Interviewer: The target is a DinB-like domain-containing protein from Chitinophaga.

Target sequence: MKKAIIHEQLILQFDAFADYIQNLSVHRFTVSPEGKWSAGQQLDHLIKSTKPVNSALALPRMLLRFWGAPKRPTMTYDEIVTEYQQVLSAGGHATKMYMPAIVEGYQREALLKQFIQQKDRLLQLLRQWHEDDLDKYLLPHPLMGKITIREVMYFTIYHTQHHLQSLKQRDQLNQSWSDQLERIFQ

Starting binder: QKMTKKEILDALKDIIKYNAPFFIKNGYSEDDLEKLLKLLEEEFSKKDGDYEDSLEDFLEDLKKIIAKFK

Backbone model:
Amino acid sequence: MKKAIIHEQLILQFDAFADYIQNLSVHRFTVSPEGKWSAGQQLDHLIKSTKPVNSALALPRMLLRFWGAPKRPTMTYDEIVTEYQQVLSAGGHATKMYMPAIVEGYQREALLKQFIQQKDRLLQLLRQWHEDDLDKYLLPHPLMGKITIREVMYFTIYHTQHHLQSLKQRDQLNQSWSDQLERIFQ
Amino acid sequence: QKMTKKEILDALKDIIKYNAPFFIKNGYSEDDLEKLLKLLEEEFSKKDGDYEDSLEDFLEDLKKIIAKFK
């Protein structure tokens, strides 16, 4: 996937997540059903997951040589998705550094602003990167190990999409069960 | 534009914290990671007035600091 397409996919996925959150009721934003993260906690998680990526992209590229040079060809987007799904199936978890805080309804607007700021920063930094450099530098990733900058972009795209789809499925199931219960008790 | 020493230190700390599982896999505890972050902050504070603009020197200093941990 070329840098221009990565840029378009980042916009698509971040804007789709932000639009979904913007349109939730306060209740649907804050509810944490059965030990699952609320929509607010997922938003906070995505902010905290994107900030280190932006920190790394902002560093002078020479400092990224600390992590070494790539020893294999850059994976495709689909290969990154497969690797992430395998990590999740094996029980991959956020560290205590990435556990989402409790999120209140009044925080939504400030968190959405932070999320858009992280997106805009990411896009600004990515524009400054030459296409070929995306495959020349490694960044450690907590779940994926040492991966190239291009592979980090692929992960960022899919990770945002994954959380949106999980949230939509959860909200769709909750609505369906509420409708079924209402029919039974009427 | 050009990052300050503090901005570079803060970026490195963000990357290290985010990647705690990677360091744990390579023989660090969570307590070791907290000590490493504190040591980085202390070492860069000592060199605040002496630090050159050379990124090569900065990278070499970083390698020396981390080598003290394993």
């Amino acid at each position: 996937m070329k840098k221009a397409i990565i840029h378009e996919q980042l916009i698509l996925q971040f804007d789709a997540f932000a639009d979904y959150i913007q349109n939730l009721s306060v209740h649907r934003f804050t509810v944490s059903p059965e030990g699952k993260w609320s929509a607010g906690q997922q938003l906070d998680h995505l902010i905290k997951s994107t900030k280190p990526v932006n920190s790394a992209l902002a560093l002078p590229r020479m400092l990224l040589r600390f992590w070494g040079a790539p020893k294999r060809p850059t994976m495709t987007y689909d290969e990154i998705v497969t690797e992430y799904q395998q990590v999740l199936s094996a029980g991959g978890h956020a560290t205590k550094m990435y556990m989402p805080a409790i999120v209140e309804g009044y925080q939504r607007e400030a968190l959405l602003k932070q999320f858009i700021q992280q997106k805009d920063r990411l896009l600004q930094l990515l524009r400054q990167w030459h296409e070929d450099d995306l495959d020349k530098y490694l960044l450690p990733h907590p779940l994926m190990g040492k991966i190239t900058i291009r592979e980090v972009m692929y992960f960022t795209i899919y990770h945002t999409q994954h959380h949106l789809q999980s949230l939509k499925q959860r909200d769709q199931l909750n609505q369906s069960w509420s409708d079924q219960l209402e029919r039974i008790f009427q | 534009q050009k990052m300050t020493k503090k901005e570079i230190l803060d970026a490195l700390k963000d990357i290290i914290k985010y990647n705690a599982p990677f360091f744990i896999k390579n023989g660090y505890s969570e307590d070791d990671l907290e000590k490493l972050l504190k040591l980085l902050e202390e070492e860069f504070s000592k060199k605040d007035g002496d630090y050159e603009d050379s990124l090569e020197d900065f990278l070499e200093d970083l390698k020396k600091i981390i080598a003290k941990f394993k």

Designer: All structures and outcomes here are computed rather than measured, with each swap's effect inferred from the predicted interface.

Interviewer: The first step combines I8S, D14L and P21N in the binder's helix 1 with E56W in helix 3. What happens?

Designer: It underperforms the start in silico. Originally, binder Ile8 rests against target Leu59 and Leu63, Asp14 hydrogen-bonds to target Ser55, Pro21 grazes target Pro142, and Glu56 meets target Met62. The variant cannot be placed reliably. Serine may give up hydrophobic packing, and leucine's side chain cannot hydrogen-bond, but neither effect is isolated.

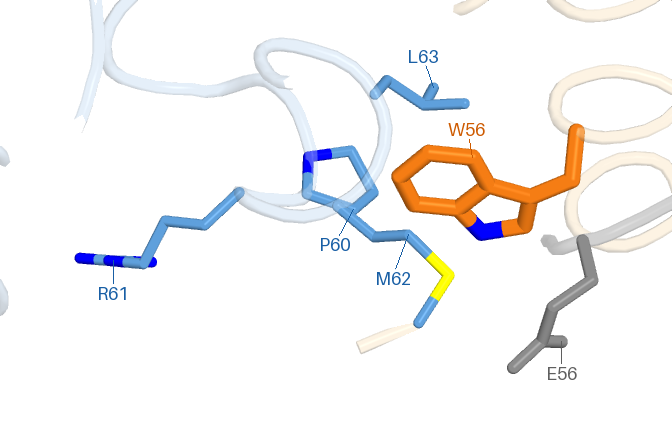
E56W overlaid on the earlier pose near target Met62, with the old side chain gray, the new one orange and target residues blue. Here and below, any dashes link polar atoms that lie close in one sampled model; the discussion ignores those that don't recur across predictions.

Interviewer: What about K17L and A20T, both in helix 1?

Designer: The pair is predicted to be damaging. Neither original residue touches the target consistently, so lost contacts don't explain why the binder's placement becomes uncertain.

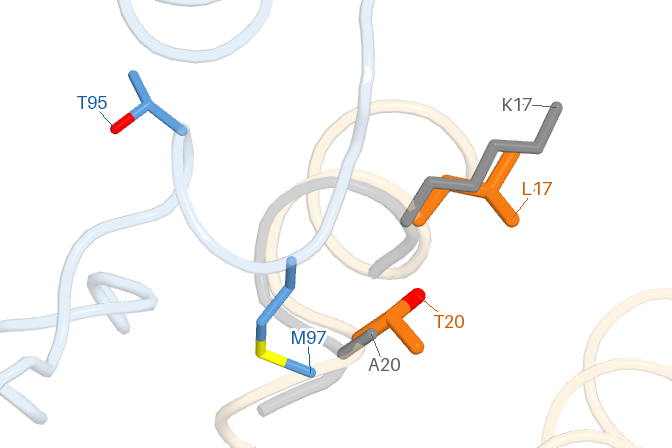
K17L and A20T, with target Thr95 and Met97.

Interviewer: And K17L with P21L, E30N and K63A, spanning all three helices?

Designer: That also underperforms in silico, so the start remains the current lead. Alanine would shorten binder Lys63, which lies against target Phe66, while the other positions have little or no contact. Without a dependable model of the complex, the cause stays open.

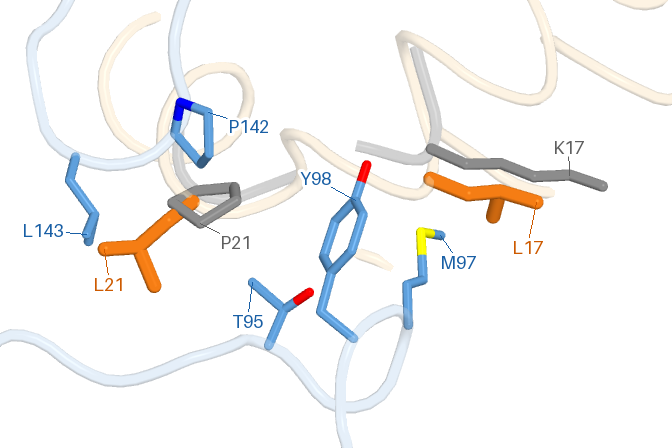
P21L and K17L overlaid on the earlier pose, with target Met97 and Pro142.

Interviewer: How do D14E, Y18F and A20R in helix 1 fare with I66N in helix 3?

Designer: They outperform the start in silico and are all carried forward. Binder Glu14 keeps the hydrogen bond to target Ser55 and, being longer, also reaches target Lys51 and Pro52. Binder Phe18 sits where tyrosine did, among target Ser49, Pro52, Tyr98 and Pro142. Binder Asn66 still meets target Phe66, and Arg20 has no stable partner. Glutamate's reach may help, though the credit belongs to the set.

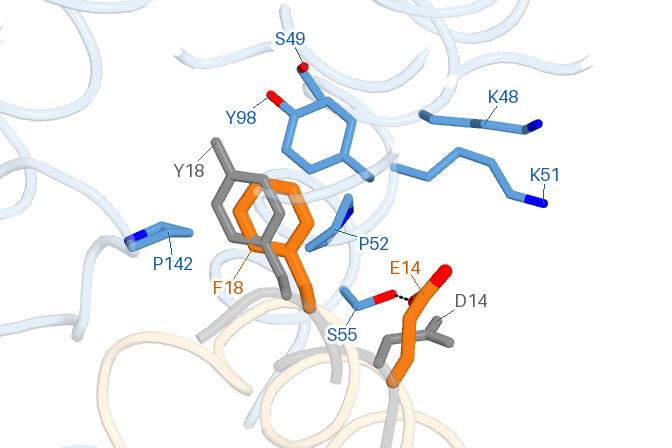
Y18F and D14E, with target Lys51, Pro52, Ser55 and Tyr98.

Interviewer: What comes of I8W in helix 1 and F58Y in helix 3?

Designer: They are predicted to be very damaging. In the current lead, binder Ile8 touches target Pro60, and binder Phe58 touches target Leu63. Extra bulk or a hydroxyl may fit this nonpolar patch poorly, but the variant's position is too uncertain to tell.

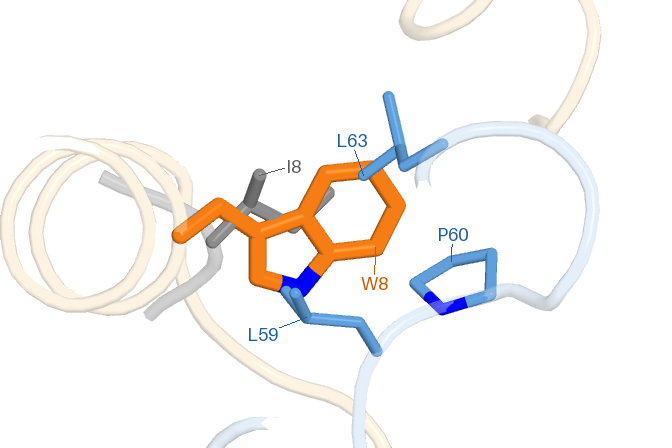
I8W, with target Leu59, Pro60 and Leu63.

Interviewer: Suppose the swaps are F18Y and F58V.

Designer: They are predicted to be tolerated, about level with the current lead, which stays. Binder Tyr18 keeps the same neighbors, and Val58 still reaches target Leu63, suggesting that a smaller hydrophobic residue can serve there.

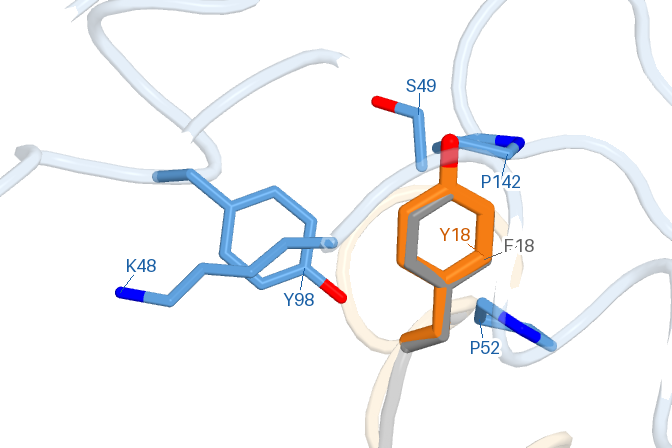
F18Y, with target Ser49, Pro52, Tyr98 and Pro142.

Interviewer: And F18Q with F58M, at the same positions?

Designer: This step underperforms badly in silico and yields no trustworthy complex. Since binder position 58 accepts valine, the likelier cause is losing the ring at 18, whose flat face suits target Pro52 and Pro142.

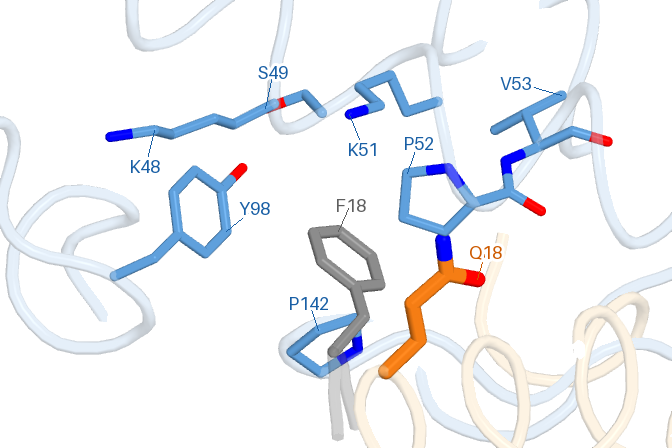
F18Q overlaid on the earlier pose, with target Pro52, Tyr98 and Pro142.

Interviewer: What do L12F and K25R do in helix 1?

Designer: They are predicted to be advantageous, and both join the current lead. Binder Leu12 only brushes target Leu59, whereas the larger Phe12 settles against the target's hydrophobic Leu59, Leu63 and Phe66. Binder Arg25 donates a hydrogen bond to the backbone of target Pro142, where lysine has no lasting contact. Binder Ile15 also gains contact with target Pro140. Either swap could contribute.

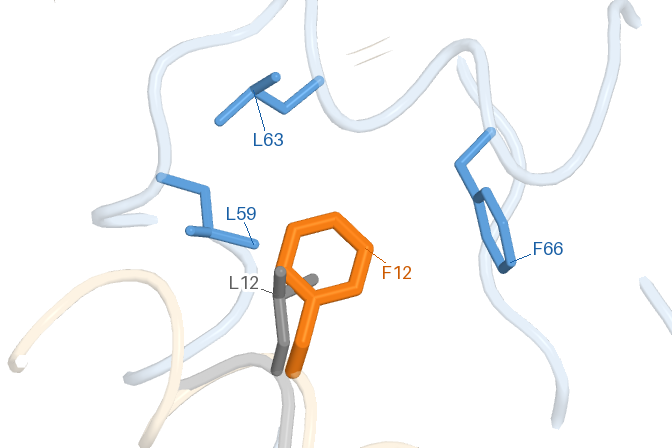
L12F, with target Leu59, Leu63 and Phe66.

Interviewer: Next come F18Y, R20A and R25K, with L55F in helix 3.

Designer: Together they underperform in silico. Binder Tyr18 adds a hydrogen bond to target Ser49, but Lys25 loses the one to target Pro142. Binder Phe55 trades target Pro60 for Met62, and binder Leu59 leaves target Arg65. The new bond apparently cannot offset the other changes.

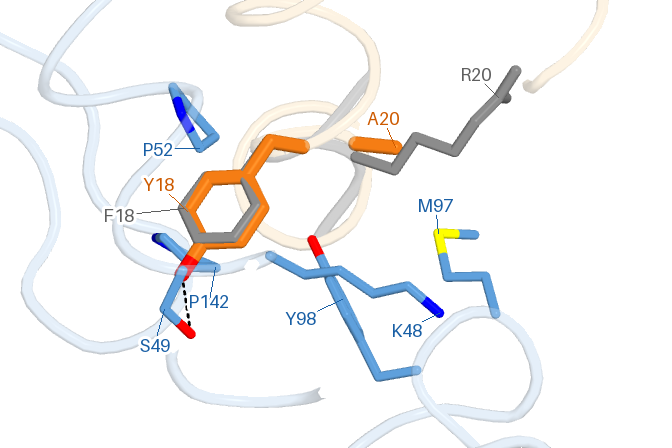
F18Y and R20A, with target Ser49, Pro52 and Met97.

Interviewer: How about I16K and R25F in helix 1?

Designer: The prediction is that they are severely damaging, with no reliable docking. Phenylalanine cannot replace arginine's hydrogen bond to target Pro142, and lysine puts a charge where binder Ile16 skims target Trp67. Either might be costly.

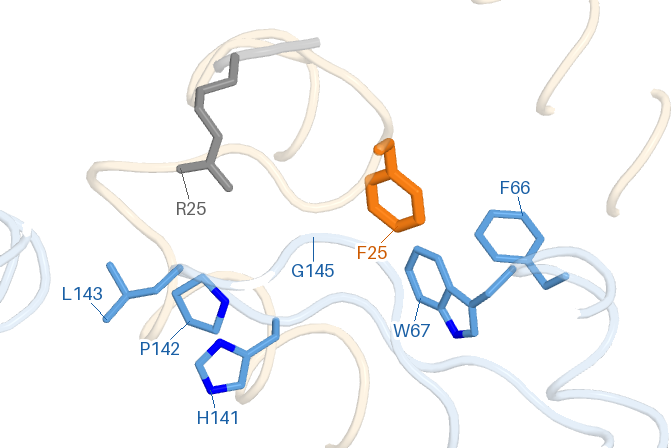
R25F overlaid on the earlier pose, with target His141, Pro142 and Gly145.

Interviewer: What follows from N19H, R20W and P21F in helix 1, plus L62Q in helix 3?

Designer: The variant greatly underperforms in silico. In the current lead, binder Asn19 hydrogen-bonds to the backbone of target Pro140 and His141, Pro21 lies against target Met97 and Pro142, and Leu62 meets target Phe66. Three consecutive aromatic residues could disturb the fit by Pro142, though their contacts are unresolved.

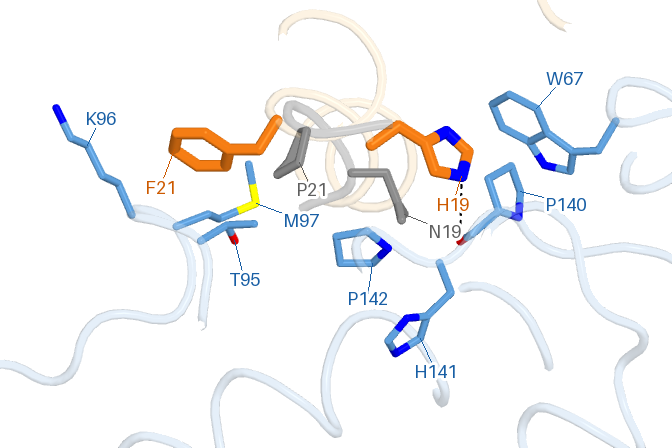
N19H and P21F, with target Met97, Pro140, His141 and Pro142.

Interviewer: And L55N with L62V, both in helix 3?

Designer: That is predicted to be damaging. Binder Leu55 nestles against target Pro60 and Leu63, while polar Asn55 only grazes target Met62. Binder Val62 retains target Phe66, but binder Leu59 shifts from target Arg65 and Phe66 to Met62. Lost hydrophobic packing at 55 is a plausible cause.

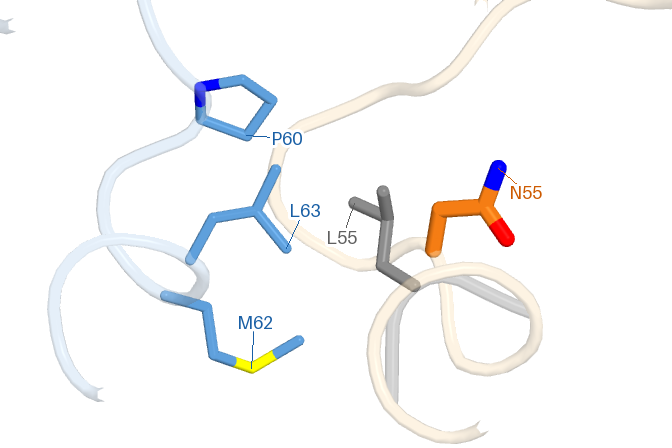
L55N, with target Pro60, Met62 and Leu63.

Interviewer: What if F12L and E14D restore two starting residues?

Designer: The design underperforms by a wide margin in silico. Binder Leu12 loses target Leu63 and Phe66 and scarcely reaches target Leu59. Binder Asp14 still bonds to target Ser55 but loses target Lys51 and Pro52. This suggests that packing by one or both larger side chains matters.

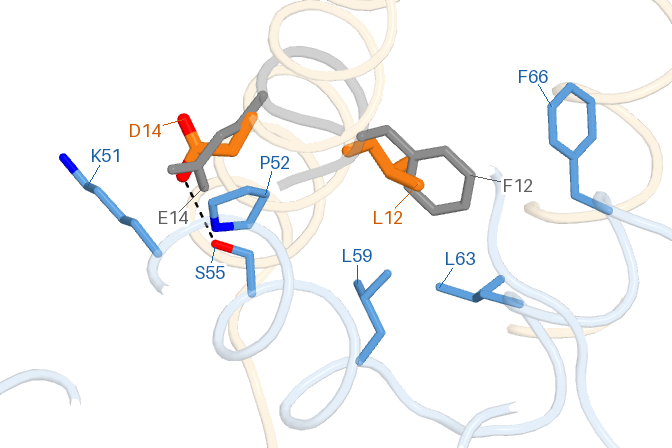
E14D and F12L, with target Pro52, Ser55, Leu59 and Phe66.

Interviewer: Take I8V, F12V and R25L in helix 1, with K63E in helix 3.

Designer: They are predicted to be highly damaging, and the binder's placement is doubtful. Both valines shrink side chains that cover target Leu59 and Leu63, and leucine cannot supply arginine's hydrogen bond. Those seem likelier causes than changing binder Lys63, which hardly meets target Phe66.

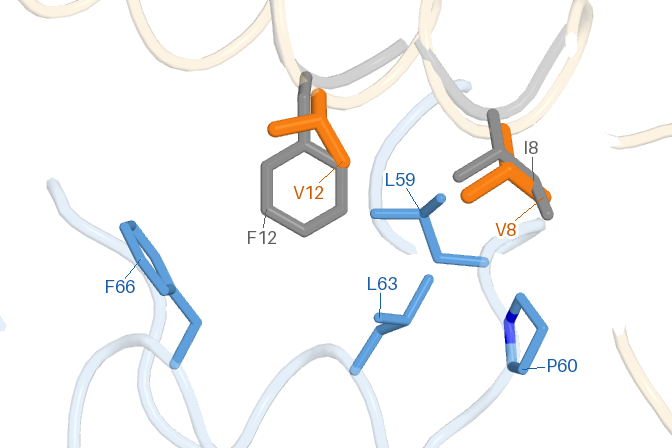
F12V and I8V, with target Leu59, Leu63 and Phe66.

Interviewer: What about F18Q, N19F and F22N in helix 1, with L59W in helix 3?

Designer: In silico, this underperforms heavily, leaving no credible arrangement. Binder Phe18, Asn19 and Phe22 normally cover the target stretch from Pro140 to Lys146, while binder Leu59 meets target Arg65 and Phe66. Exchanging polar and aromatic side chains probably spoils that match.

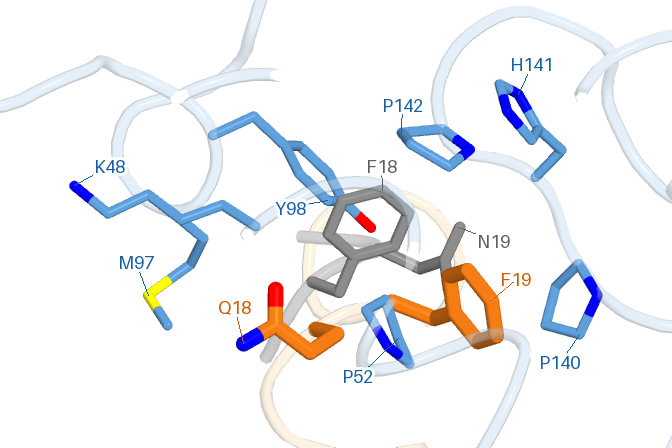
N19F and F18Q, with target Pro52, Pro140, His141 and Pro142.

Interviewer: And F18N paired with K63V?

Designer: That is predicted to be strongly damaging, with the new contacts unknown. Binder Lys63 has only a glancing contact, whereas Phe18 rests on target Ser49, Pro52 and Pro142, so suspicion again falls on the missing ring.

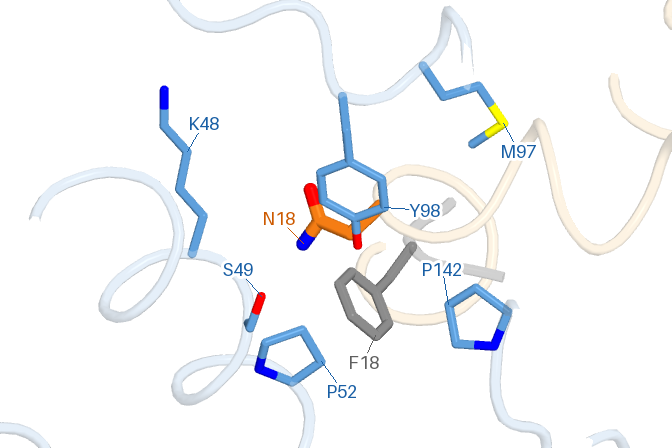
F18N overlaid on the earlier pose, with target Ser49, Pro52 and Pro142.

Interviewer: How do I15V in helix 1 and L62T in helix 3 fare?

Designer: They outperform the current lead in silico and are kept. Binder Val15 retains target Ala56 and exchanges target Trp67 and Pro140 for Ser55, while binder Thr62 stays on target Phe66. Elsewhere, binder Ile8 moves from target Leu59 and Leu63 to Pro60, Met3 leaves target Leu59, Glu14 adds packing on target Ser55, and Leu36 in helix 2 reaches target Phe66. The smaller side chains may let the helices settle differently.

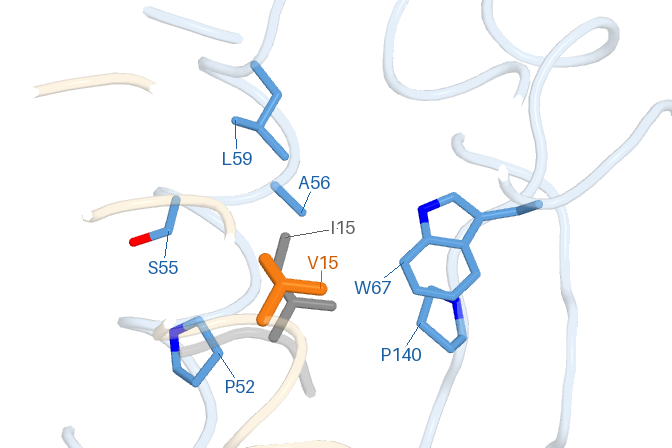
I15V, with target Ser55, Ala56, Trp67 and Pro140.

Interviewer: Which design is best overall?

Designer: That one, which far outperforms the start in silico and has a confidently predicted interface. It carries L12F, D14E, I15V, Y18F, A20R, K25R, L62T and I66N.

Final binder: QKMTKKEILDAFKEVIKFNRPFFIRNGYSEDDLEKLLKLLEEEFSKKDGDYEDSLEDFLEDTKKINAKFK

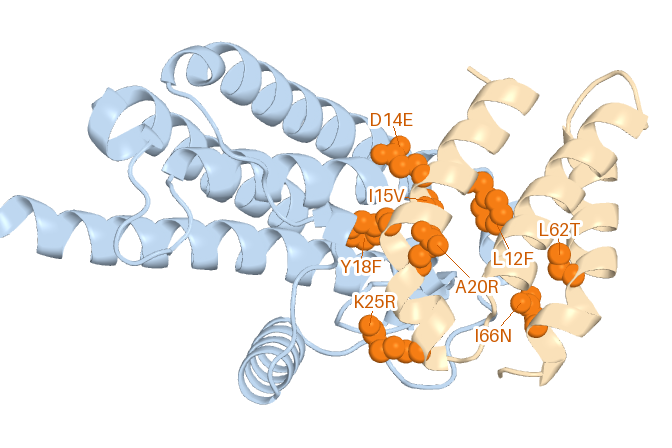
The final complex, with the target pale blue, the binder pale orange and side chains that differ from the start as orange spheres.

Interviewer: What does this target want from a binder?

Designer: The predictions favor hydrophobic cover over target Leu59, Pro60, Met62, Leu63 and Phe66, supplied by binder Ile8, Phe12, Leu55, Phe58 and Leu59. They also favor an aromatic ring at binder position 18, between target Pro52 and Pro142, and retaining binder Asn19 and Phe22 beside target Pro140. Long polar side chains suit binder positions 14 and 25: glutamate for target Ser55, and arginine for the backbone of target Pro142. Smaller residues work together at binder positions 15 and 62.

The predictions argue against polar amides at binder positions 18 and 55, shrinking Phe12, replacing Arg25, or crowding 19 through 21 with aromatics. Every step changes several residues, so each single-position preference remains an inference.